Researcher: This site mixes exposed valines and a tyrosine with several glutamates, so a binder has to cover greasy patches while accommodating negative charge. The target is glycine cleavage system H protein from Trichuris, and the binder is a 64-residue minibinder.

Target sequence: MEKACTCPFRAKRLYTDKHEWVLINGQEGTVGISDYAQEALGELVYVQLPEVGTSLKQFAESCVVESVKAASDVYSPVSGTVTEVNNSLEETPSLVNKSCLDNGSTLLAKGWLYKLKLSEPSELEKLLDETKYERLVEKLRADE

Starting binder: QNKKRSRKLRAQIRAFFNKIYILLDRGEKKKARKLLKIMKKKFGGLSVKKYMRNVVKIIRKLLN

A model of the two together, with the target as the first chain:
């Protein structure tokens, strides 16, 4: 199998069962929604991001994403303090929909929502790795 | 708070979109265009201008 990415950066991606992901690099987490979630919503027309400096608790509401079909709350995968938000989403919310190849590539990071500094690293144990999350999605698609 | 009012307006716009979508699904483009005009008049000058622009863009794609 050819390598998909030759980048030396080896970030760890973890998921919630509500289709959020967090990309972990040291004590930094980058948060987004999965490809399954953005497909289910359709093209986004609105994103509400947290303010930089906000303290979030694991599984607390952090963002709102909206399509013409529905509004959905985004729950933070981990506790931490917001350090950066993706301001491009204020003008172009559909950048979230264009992140379907978000597998650790820096080019795909345009669809991320916010970054935070982790306050409780032990919380990562409650999240799904990519293998377990993929099994969850396969089960959901089988029931559709 | 302005965020709560904007959220209510966005929900009302989504309800309008659903009505327009049903008309388009039935092939009733003339009625859909009439309802689009009403939606733009009702919400076009409010604190949801960018949201409305994005929604209208989607409706125009569906009309073509």
């Amino acid at each position: 199998m050819e390598k998909a990415c030759t980048c030396p950066f080896r970030a760890k991606r973890l998921y919630t069962d509500k289709h959020e992901w967090v990309l972990i690099n040291g004590q930094e987490g980058t948060v987004g929604i999965s490809d399954y979630a953005q497909e289910a919503l359709g093209e986004l027309v609105y994103v509400q991001l947290p303010e930089v400096g906000t303290s979030l608790k694991q599984f607390a509401e952090s963002c709102v994403v909206e399509s013409v079909k529905a509004a959905s709350d985004v729950y933070s995968p981990v506790s931490g303090t917001v350090t950066e938000v993706n301001n491009s989403l204020e003008e172009t919310p559909s950048l979230v929909n264009k992140s379907c190849l978000d597998n650790g590539s820096t080019l795909l990071a345009k669809g991320w929502l916010y970054k935070l500094k982790l306050s409780e690293p032990s919380e990562l144990e409650k999240l799904l790795d990519e293998t377990k999350y993929e099994r969850l999605v396969e089960k959901l698609r089988a029931d559709e | 708070q302005n965020k709560k009012r904007s959220r209510k307006l966005r929900a009302q716009i989504r309800a309008f979109f659903n009505k327009i979508y049903i008309l388009l699904d039935r092939g009733e483009k003339k009625k859909a265009r009439k309802l689009l005009k009403i939606m733009k008049k009702k919400f076009g000058g409010l604190s949801v201008k960018k949201y409305m622009r994005n929604v209208v863009k989607i409706i125009r794609k569906l009309l073509n």

Modeller: All the structures and binding effects here are computed, plausible estimates rather than measurements. At the start, the binder's first helix puts R10 and R14 against target E66, and F17 on V68. Its third helix covers target V45 and Y46 with Y51, N54 and V55.

Researcher: Take K3Y, R7Y and K61R. Binder K3, in the opening loop, grazes target Q48, R7 has no steady partner, and K61 forms a salt bridge with target E43. If these were the only differences, would predicted binding remain the same?

Modeller: Yes, about the same. Y3 rests on target Y46, Q48 and V64 and hydrogen-bonds to E66, Y7 stays free, and R61 keeps the bridge. Binder R14 loses target A70. The added contacts bring no net benefit, so the starting design remains the current lead.

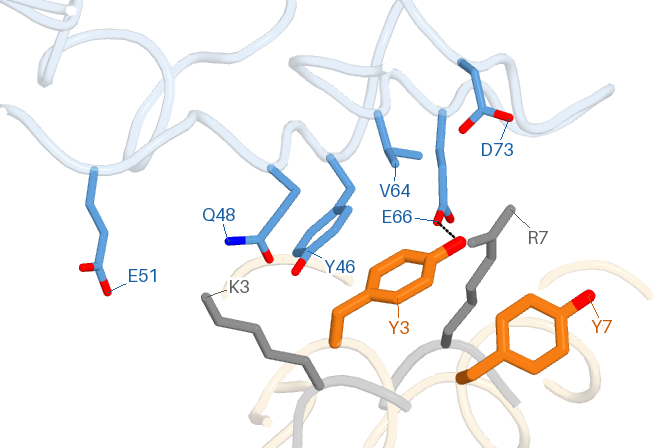
K3Y and R7Y near target Y46, Q48, V64 and E66, with old side chains gray, new ones orange and target residues blue. Here and below, any dashes link polar atoms that lie close in one sampled model; the text follows the consensus of the predictions, so the two can differ.

Researcher: Does K61A, at that third-helix lysine paired with target E43, disrupt association?

Modeller: No, predicted association is essentially unaffected. Alanine gives up the bridge, while binder K3 settles onto target Q48. The ion pair seems dispensable here, perhaps because water competes for both charges. The current lead stays.

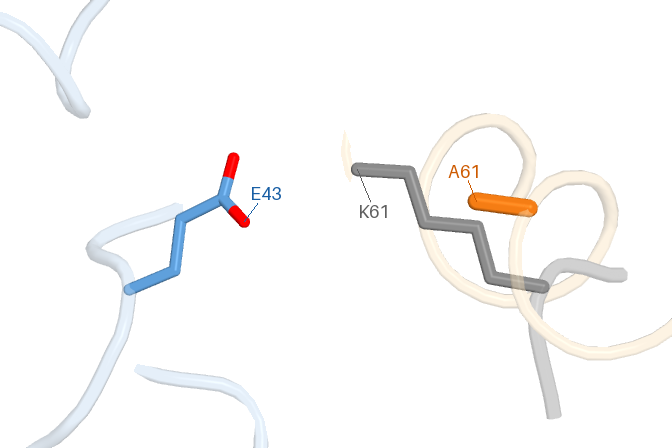
K61A beside target E43.

Researcher: Next are R26K, K50R and Y51L. Binder R26 has no steady contact, K50 lies against target E91, and Y51 covers V45 and Y46. Is this candidate a stronger binder?

Modeller: No, it is predicted to be weaker, and is dropped. No reliable bound arrangement emerges. Leucine may fit the V45 and Y46 patch poorly, but the substitutions cannot be judged separately.

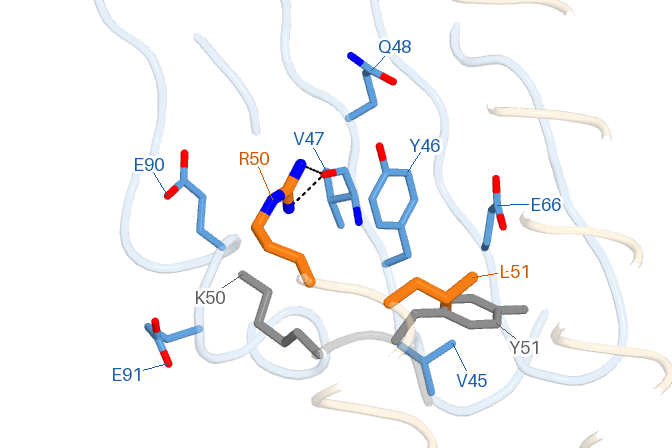
K50R and Y51L with target V45, Y46, E90 and E91.

Researcher: Would K3H, F17K and N54W strengthen the grip? Binder K3 brushes target Q48, F17 sits on V68, and N54 rests on V45 and hydrogen-bonds to its backbone.

Modeller: No, the modelled grip weakens, and the binder's placement becomes uncertain. Lysine would put charge against a valine, and tryptophan is probably too bulky to copy asparagine's backbone bond. Either could contribute, and nothing is kept.

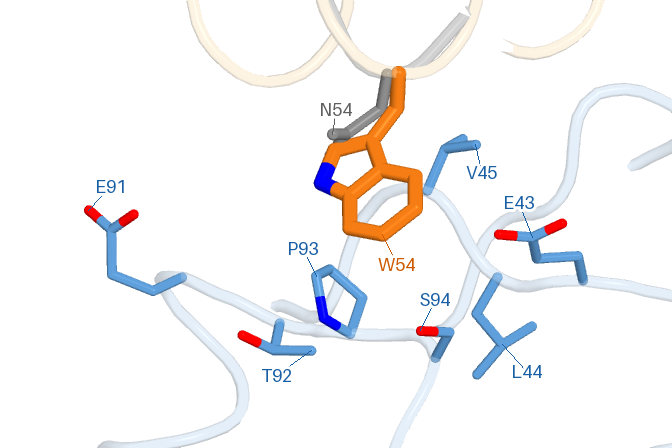
N54W laid onto the earlier design's pose, near target V45, E91 and P93.

Researcher: How does K3T alone fare, replacing the lysine that skims target Q48?

Modeller: About equally in the prediction. Threonine makes no lasting contact, which suggests the lysine contributes little. The current lead is unchanged.

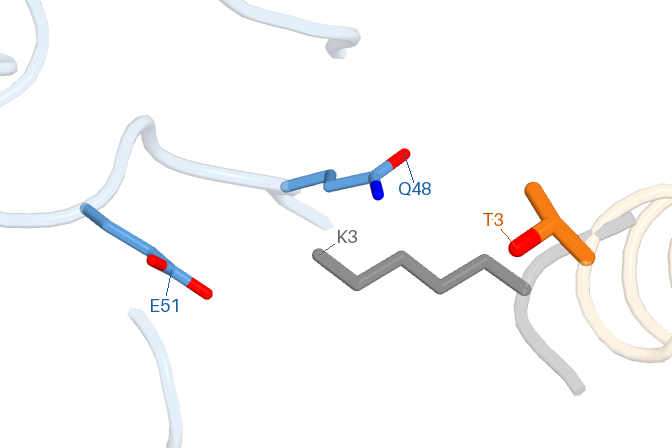
K3T with target Q48 and E51.

Researcher: Categorise R7H with N54E. Binder R7 is unpaired, while N54 bonds to the backbone of target V45.

Modeller: Predicted to be affinity-reducing, with no dependable docking, so it is set aside. Asparagine can donate a hydrogen bond, whereas charged glutamate cannot and brings negative charge to an acidic surface. That makes N54E the likelier cause, though it is not isolated.

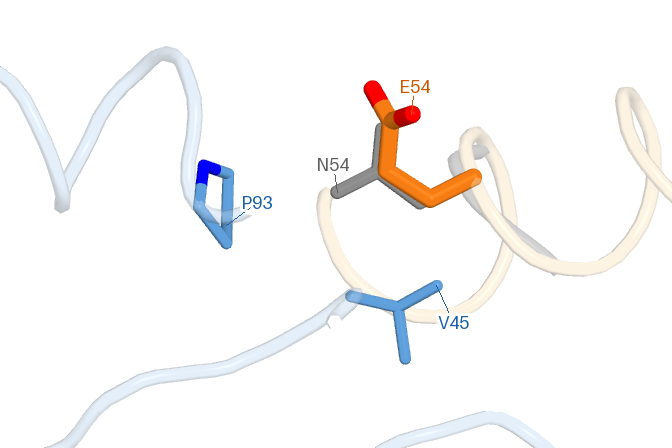
N54E near target V45 and P93.

Researcher: Consider K3D, R14D and F17Y. Binder K3 is just within reach of target Q48, R14 pairs with E66 and lies over V68 and A70, and F17 touches V68. With only these changes, would binding hold steady?

Modeller: No, it is expected to decrease, and the complex is poorly defined. Aspartate at 14 would face E66 with like charge, a plausible cause, although the other substitutions may share the blame. We keep the current lead.

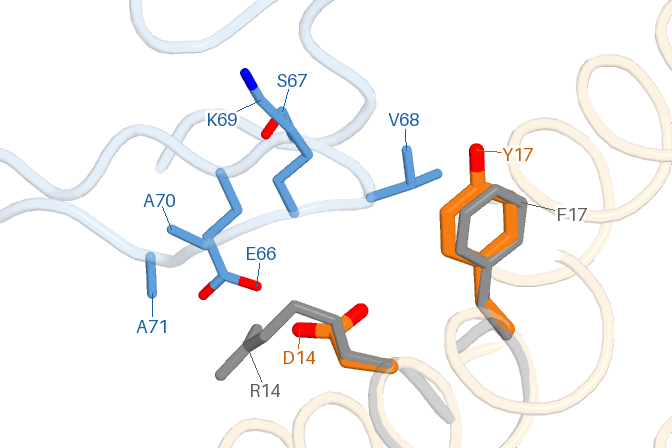
R14D and F17Y laid onto the earlier design's pose, near target E66, V68 and A70.

Researcher: Do N18Q and K50R disrupt association? Binder N18, on the first helix, hardly reaches target V68, and K50 leans on E91.

Modeller: No, they are predicted to promote it, and this candidate becomes the current lead. Q18 hydrogen-bonds to the backbone of V68, and R50 forms a salt bridge with E91. Extra reach probably helps both, though the credit cannot be divided. K50R also appeared in the weaker Y51L candidate, so its companions evidently matter.

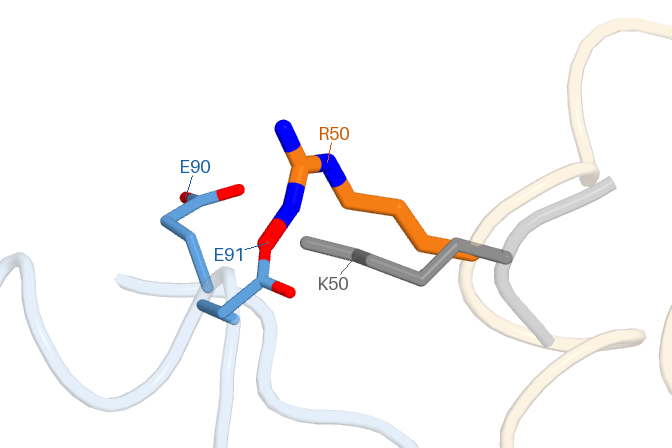
K50R with target E90 and E91.

Researcher: Binder K34, on the second helix, has no steady target contact. Is the K34A candidate a stronger binder?

Modeller: No, they are equivalent as modelled. Alanine makes no contact either, so the position probably lies outside the interface. It is not carried forward.

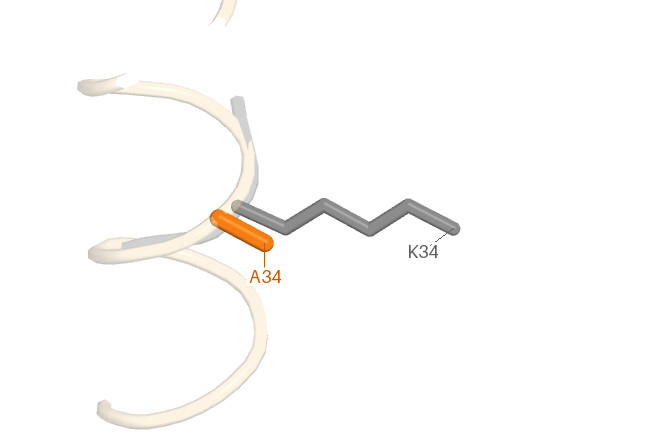
K34A, with no target residue close enough to draw.

Researcher: Would Y51M tighten the grip? That binder tyrosine sits on target V45 and Y46.

Modeller: Yes, predicted binding strengthens greatly, making this the current lead. Methionine touches the same residues, and binder K61 even loses its bridge to target E43, so the contacts alone don't explain the gain. A flexible, unbranched side chain may fit this patch more closely than a rigid ring or branched leucine.

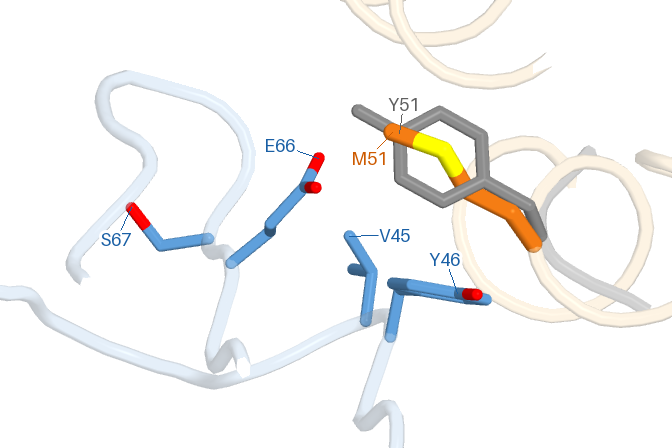
Y51M with target V45, Y46, E66 and S67.

Researcher: How does K4R compare with the current lead? Binder K4 is a loop residue with no regular partner.

Modeller: It is expected to fare about equally, and is not adopted. R4 keeps the charge and finds no partner either. Binder R53 loses a hydrogen bond to the backbone of target E91, at no evident cost.

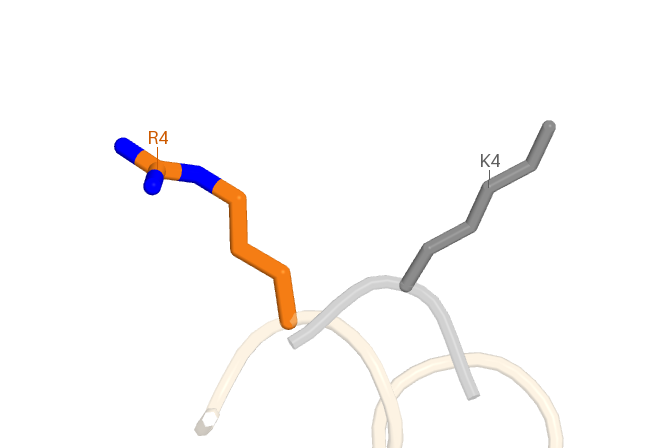
K4R, with no target residue near enough to show.

Researcher: Categorise R10N, M51V and R53T together. Binder R10 lies against target Y46 and E66, hydrogen-bonding to the first and pairing with the second. M51 covers V45 and Y46, and R53 binds both the charge and backbone of E91.

Modeller: Strongly affinity-reducing in the prediction, with no credible bound position. The candidate removes positive charge facing E66 and E91 and shortens the side chain on the hydrophobic patch. Any of these could be costly, and all are discarded.

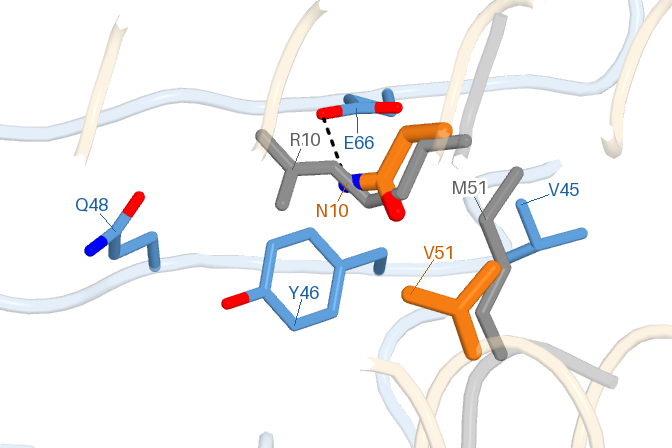
R10N and M51V with target V45, Y46, Q48 and E66.

Researcher: Now R5E, I58Y and K61R. Binder R5 in the loop and K61 currently lack steady contacts, while I58, on the third helix, touches target E43. Would binding stay the same with just these differences?

Modeller: No, it is predicted to increase, and all three enter the current lead. E5 rests on target Y46 and hydrogen-bonds to it through its own backbone. Y58 spans E43 and V68, and R61 restores the E43 bridge. Binder K4 now meets Q48, and R50 gains Y46 and a bond to the V47 backbone, while R10 loses its hydrogen bond to Y46. Broader coverage may explain the gain, but no single substitution can claim it.

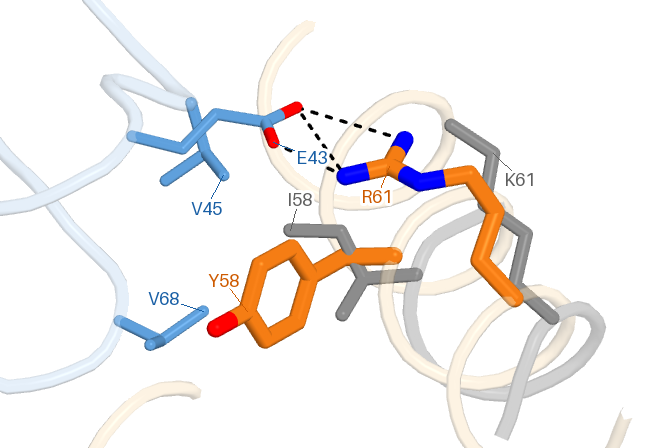
I58Y and K61R with target E43, V45 and V68.

Researcher: Does Q12M disrupt association? Binder Q12 is on the first helix, without a steady target contact.

Modeller: No, computed association hardly changes. Methionine stays clear of the target too, so its hydrophobicity presumably has nothing to act on. Glutamine stays.

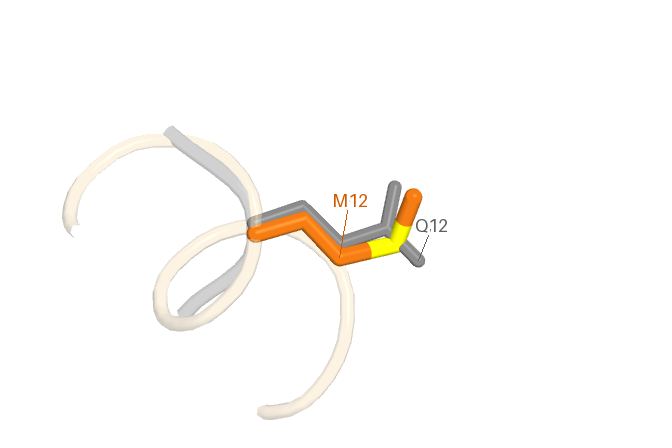
Q12M, with no target residue within drawing range.

Researcher: Binder R50 now lies against target Y46 and E90 and hydrogen-bonds to the V47 backbone. Is R50L a stronger binder?

Modeller: No, it is predicted to be far weaker, so arginine stays. Leucine keeps only E90. Binder K4 lets go of Q48 and E5 of Y46, although R10 regains its bond to Y46. Leucine lacks arginine's reach, charge and hydrogen-bond donors, which probably secure this edge and help seat the binder's loop.

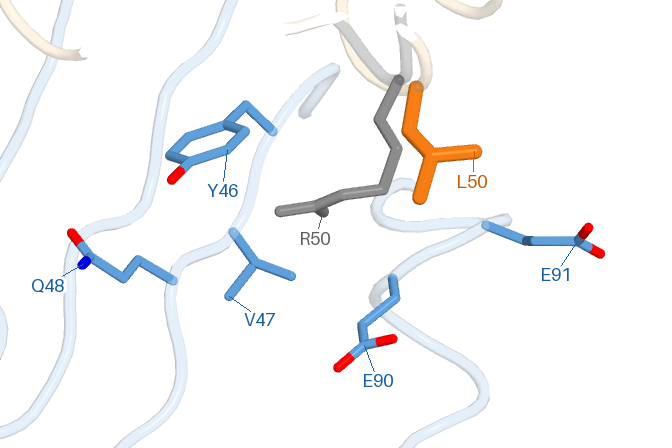
R50L with target Y46, V47, E90 and E91.

Researcher: Would N2Y, K3Q and E5I strengthen the grip? In the binder's loop, N2 touches target Q48 and L49 and bonds to the L49 backbone. K3 skims Y46, Q48 and E90, and E5 holds Y46.

Modeller: No, the predicted grip weakens, and the current lead stands. Y2 bonds to the backbone of V47 and L49 and touches E90, Q3 grazes Y46, and I5 keeps the contacts of E5. However, binder R50 loses both Y46 and its V47 bond. The tyrosine may be displacing it, though that is not tested alone.

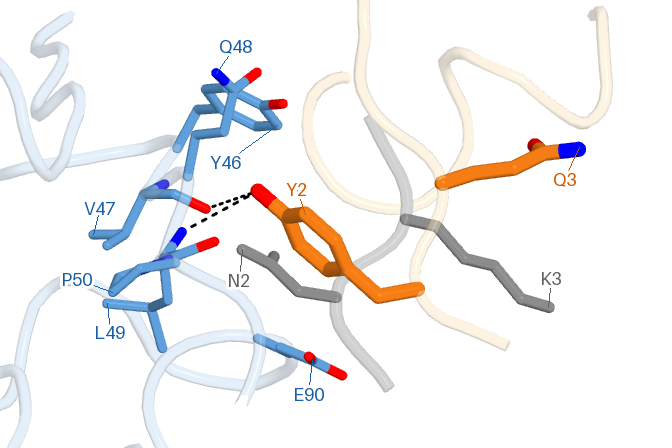
N2Y and K3Q with target Y46, V47, Q48, L49 and E90.

Researcher: How do N2S, F17P and R61V fare together? Binder N2 holds target Q48 and L49, F17 covers V68, and R61 pairs with E43.

Modeller: Far worse in the prediction, with no trustworthy arrangement of the complex, so none is kept. Proline is the main suspect because it tends to break a helix and also removes the ring on V68. The changes at 2 and 61 could add to the loss.

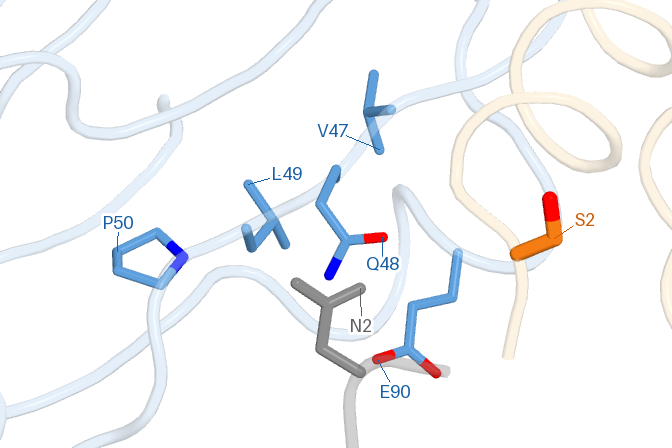
N2S laid onto the earlier design's pose, near target V47, Q48 and L49.

Researcher: Categorise K30R with V48N. Binder K30 is on the second helix and V48 is in a loop, and neither steadily touches the target.

Modeller: Affinity-reducing, as computed, and not adopted. Neither new residue contacts the target, and binder Q18 regains a bond to the V68 backbone that had lapsed in the current lead. The contacts don't explain the decline, though losing valine might unsettle the binder's own packing.

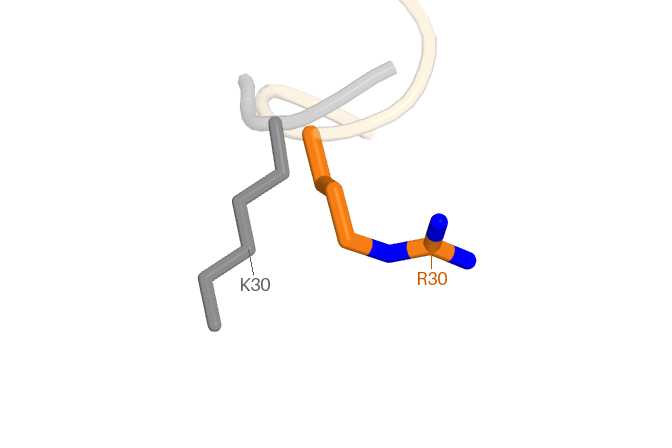
K30R, with no target residue close enough to appear.

Researcher: Which design comes out best overall?

Modeller: The one carrying R5E, N18Q, K50R, Y51M, I58Y and K61R. It is predicted to bind far better than the start, with a confidently modelled interface.

Final binder: QNKKESRKLRAQIRAFFQKIYILLDRGEKKKARKLLKIMKKKFGGLSVKRMMRNVVKYIRRLLN

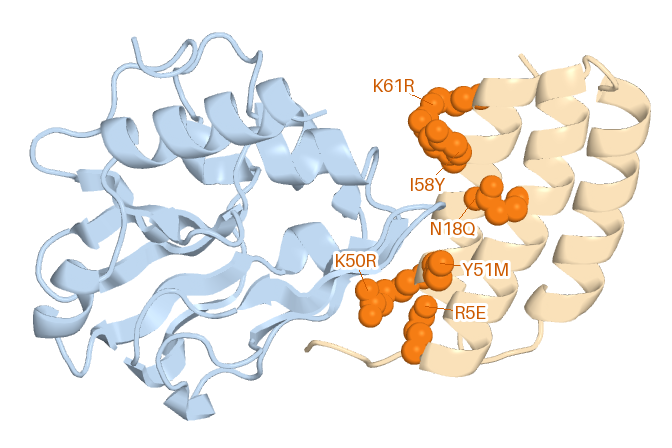
The whole final complex, with the target pale blue, the binder pale orange and side chains that differ from the start as orange spheres.

Researcher: What does this target want from a binder?

Modeller: The predictions favor a hydrophobic centre bordered by positive charge and hydrogen bonds to the target's backbone. The clearest evidence, from single substitutions, is for flexible methionine at binder 51 over target V45 and Y46, and arginine at 50 reaching Y46, V47 and E90.

Evidence from grouped changes supports keeping binder R10 and R14 at target E66, R53 at E91, N54 at the V45 backbone, and the rings of F17 and Y58 on V68. Binder N2 and E5 hold the opening loop along target Y46 to L49. The bridge from position 61 to target E43 looks optional, and the single substitutions at binder 3, 4, 12 and 34 matter little.

The predictions argue against leucine at 50 and, less certainly, against acids at 14 or 54, bulk at 54, branched residues at 51, lysine or proline at 17, and loop changes that crowd R50.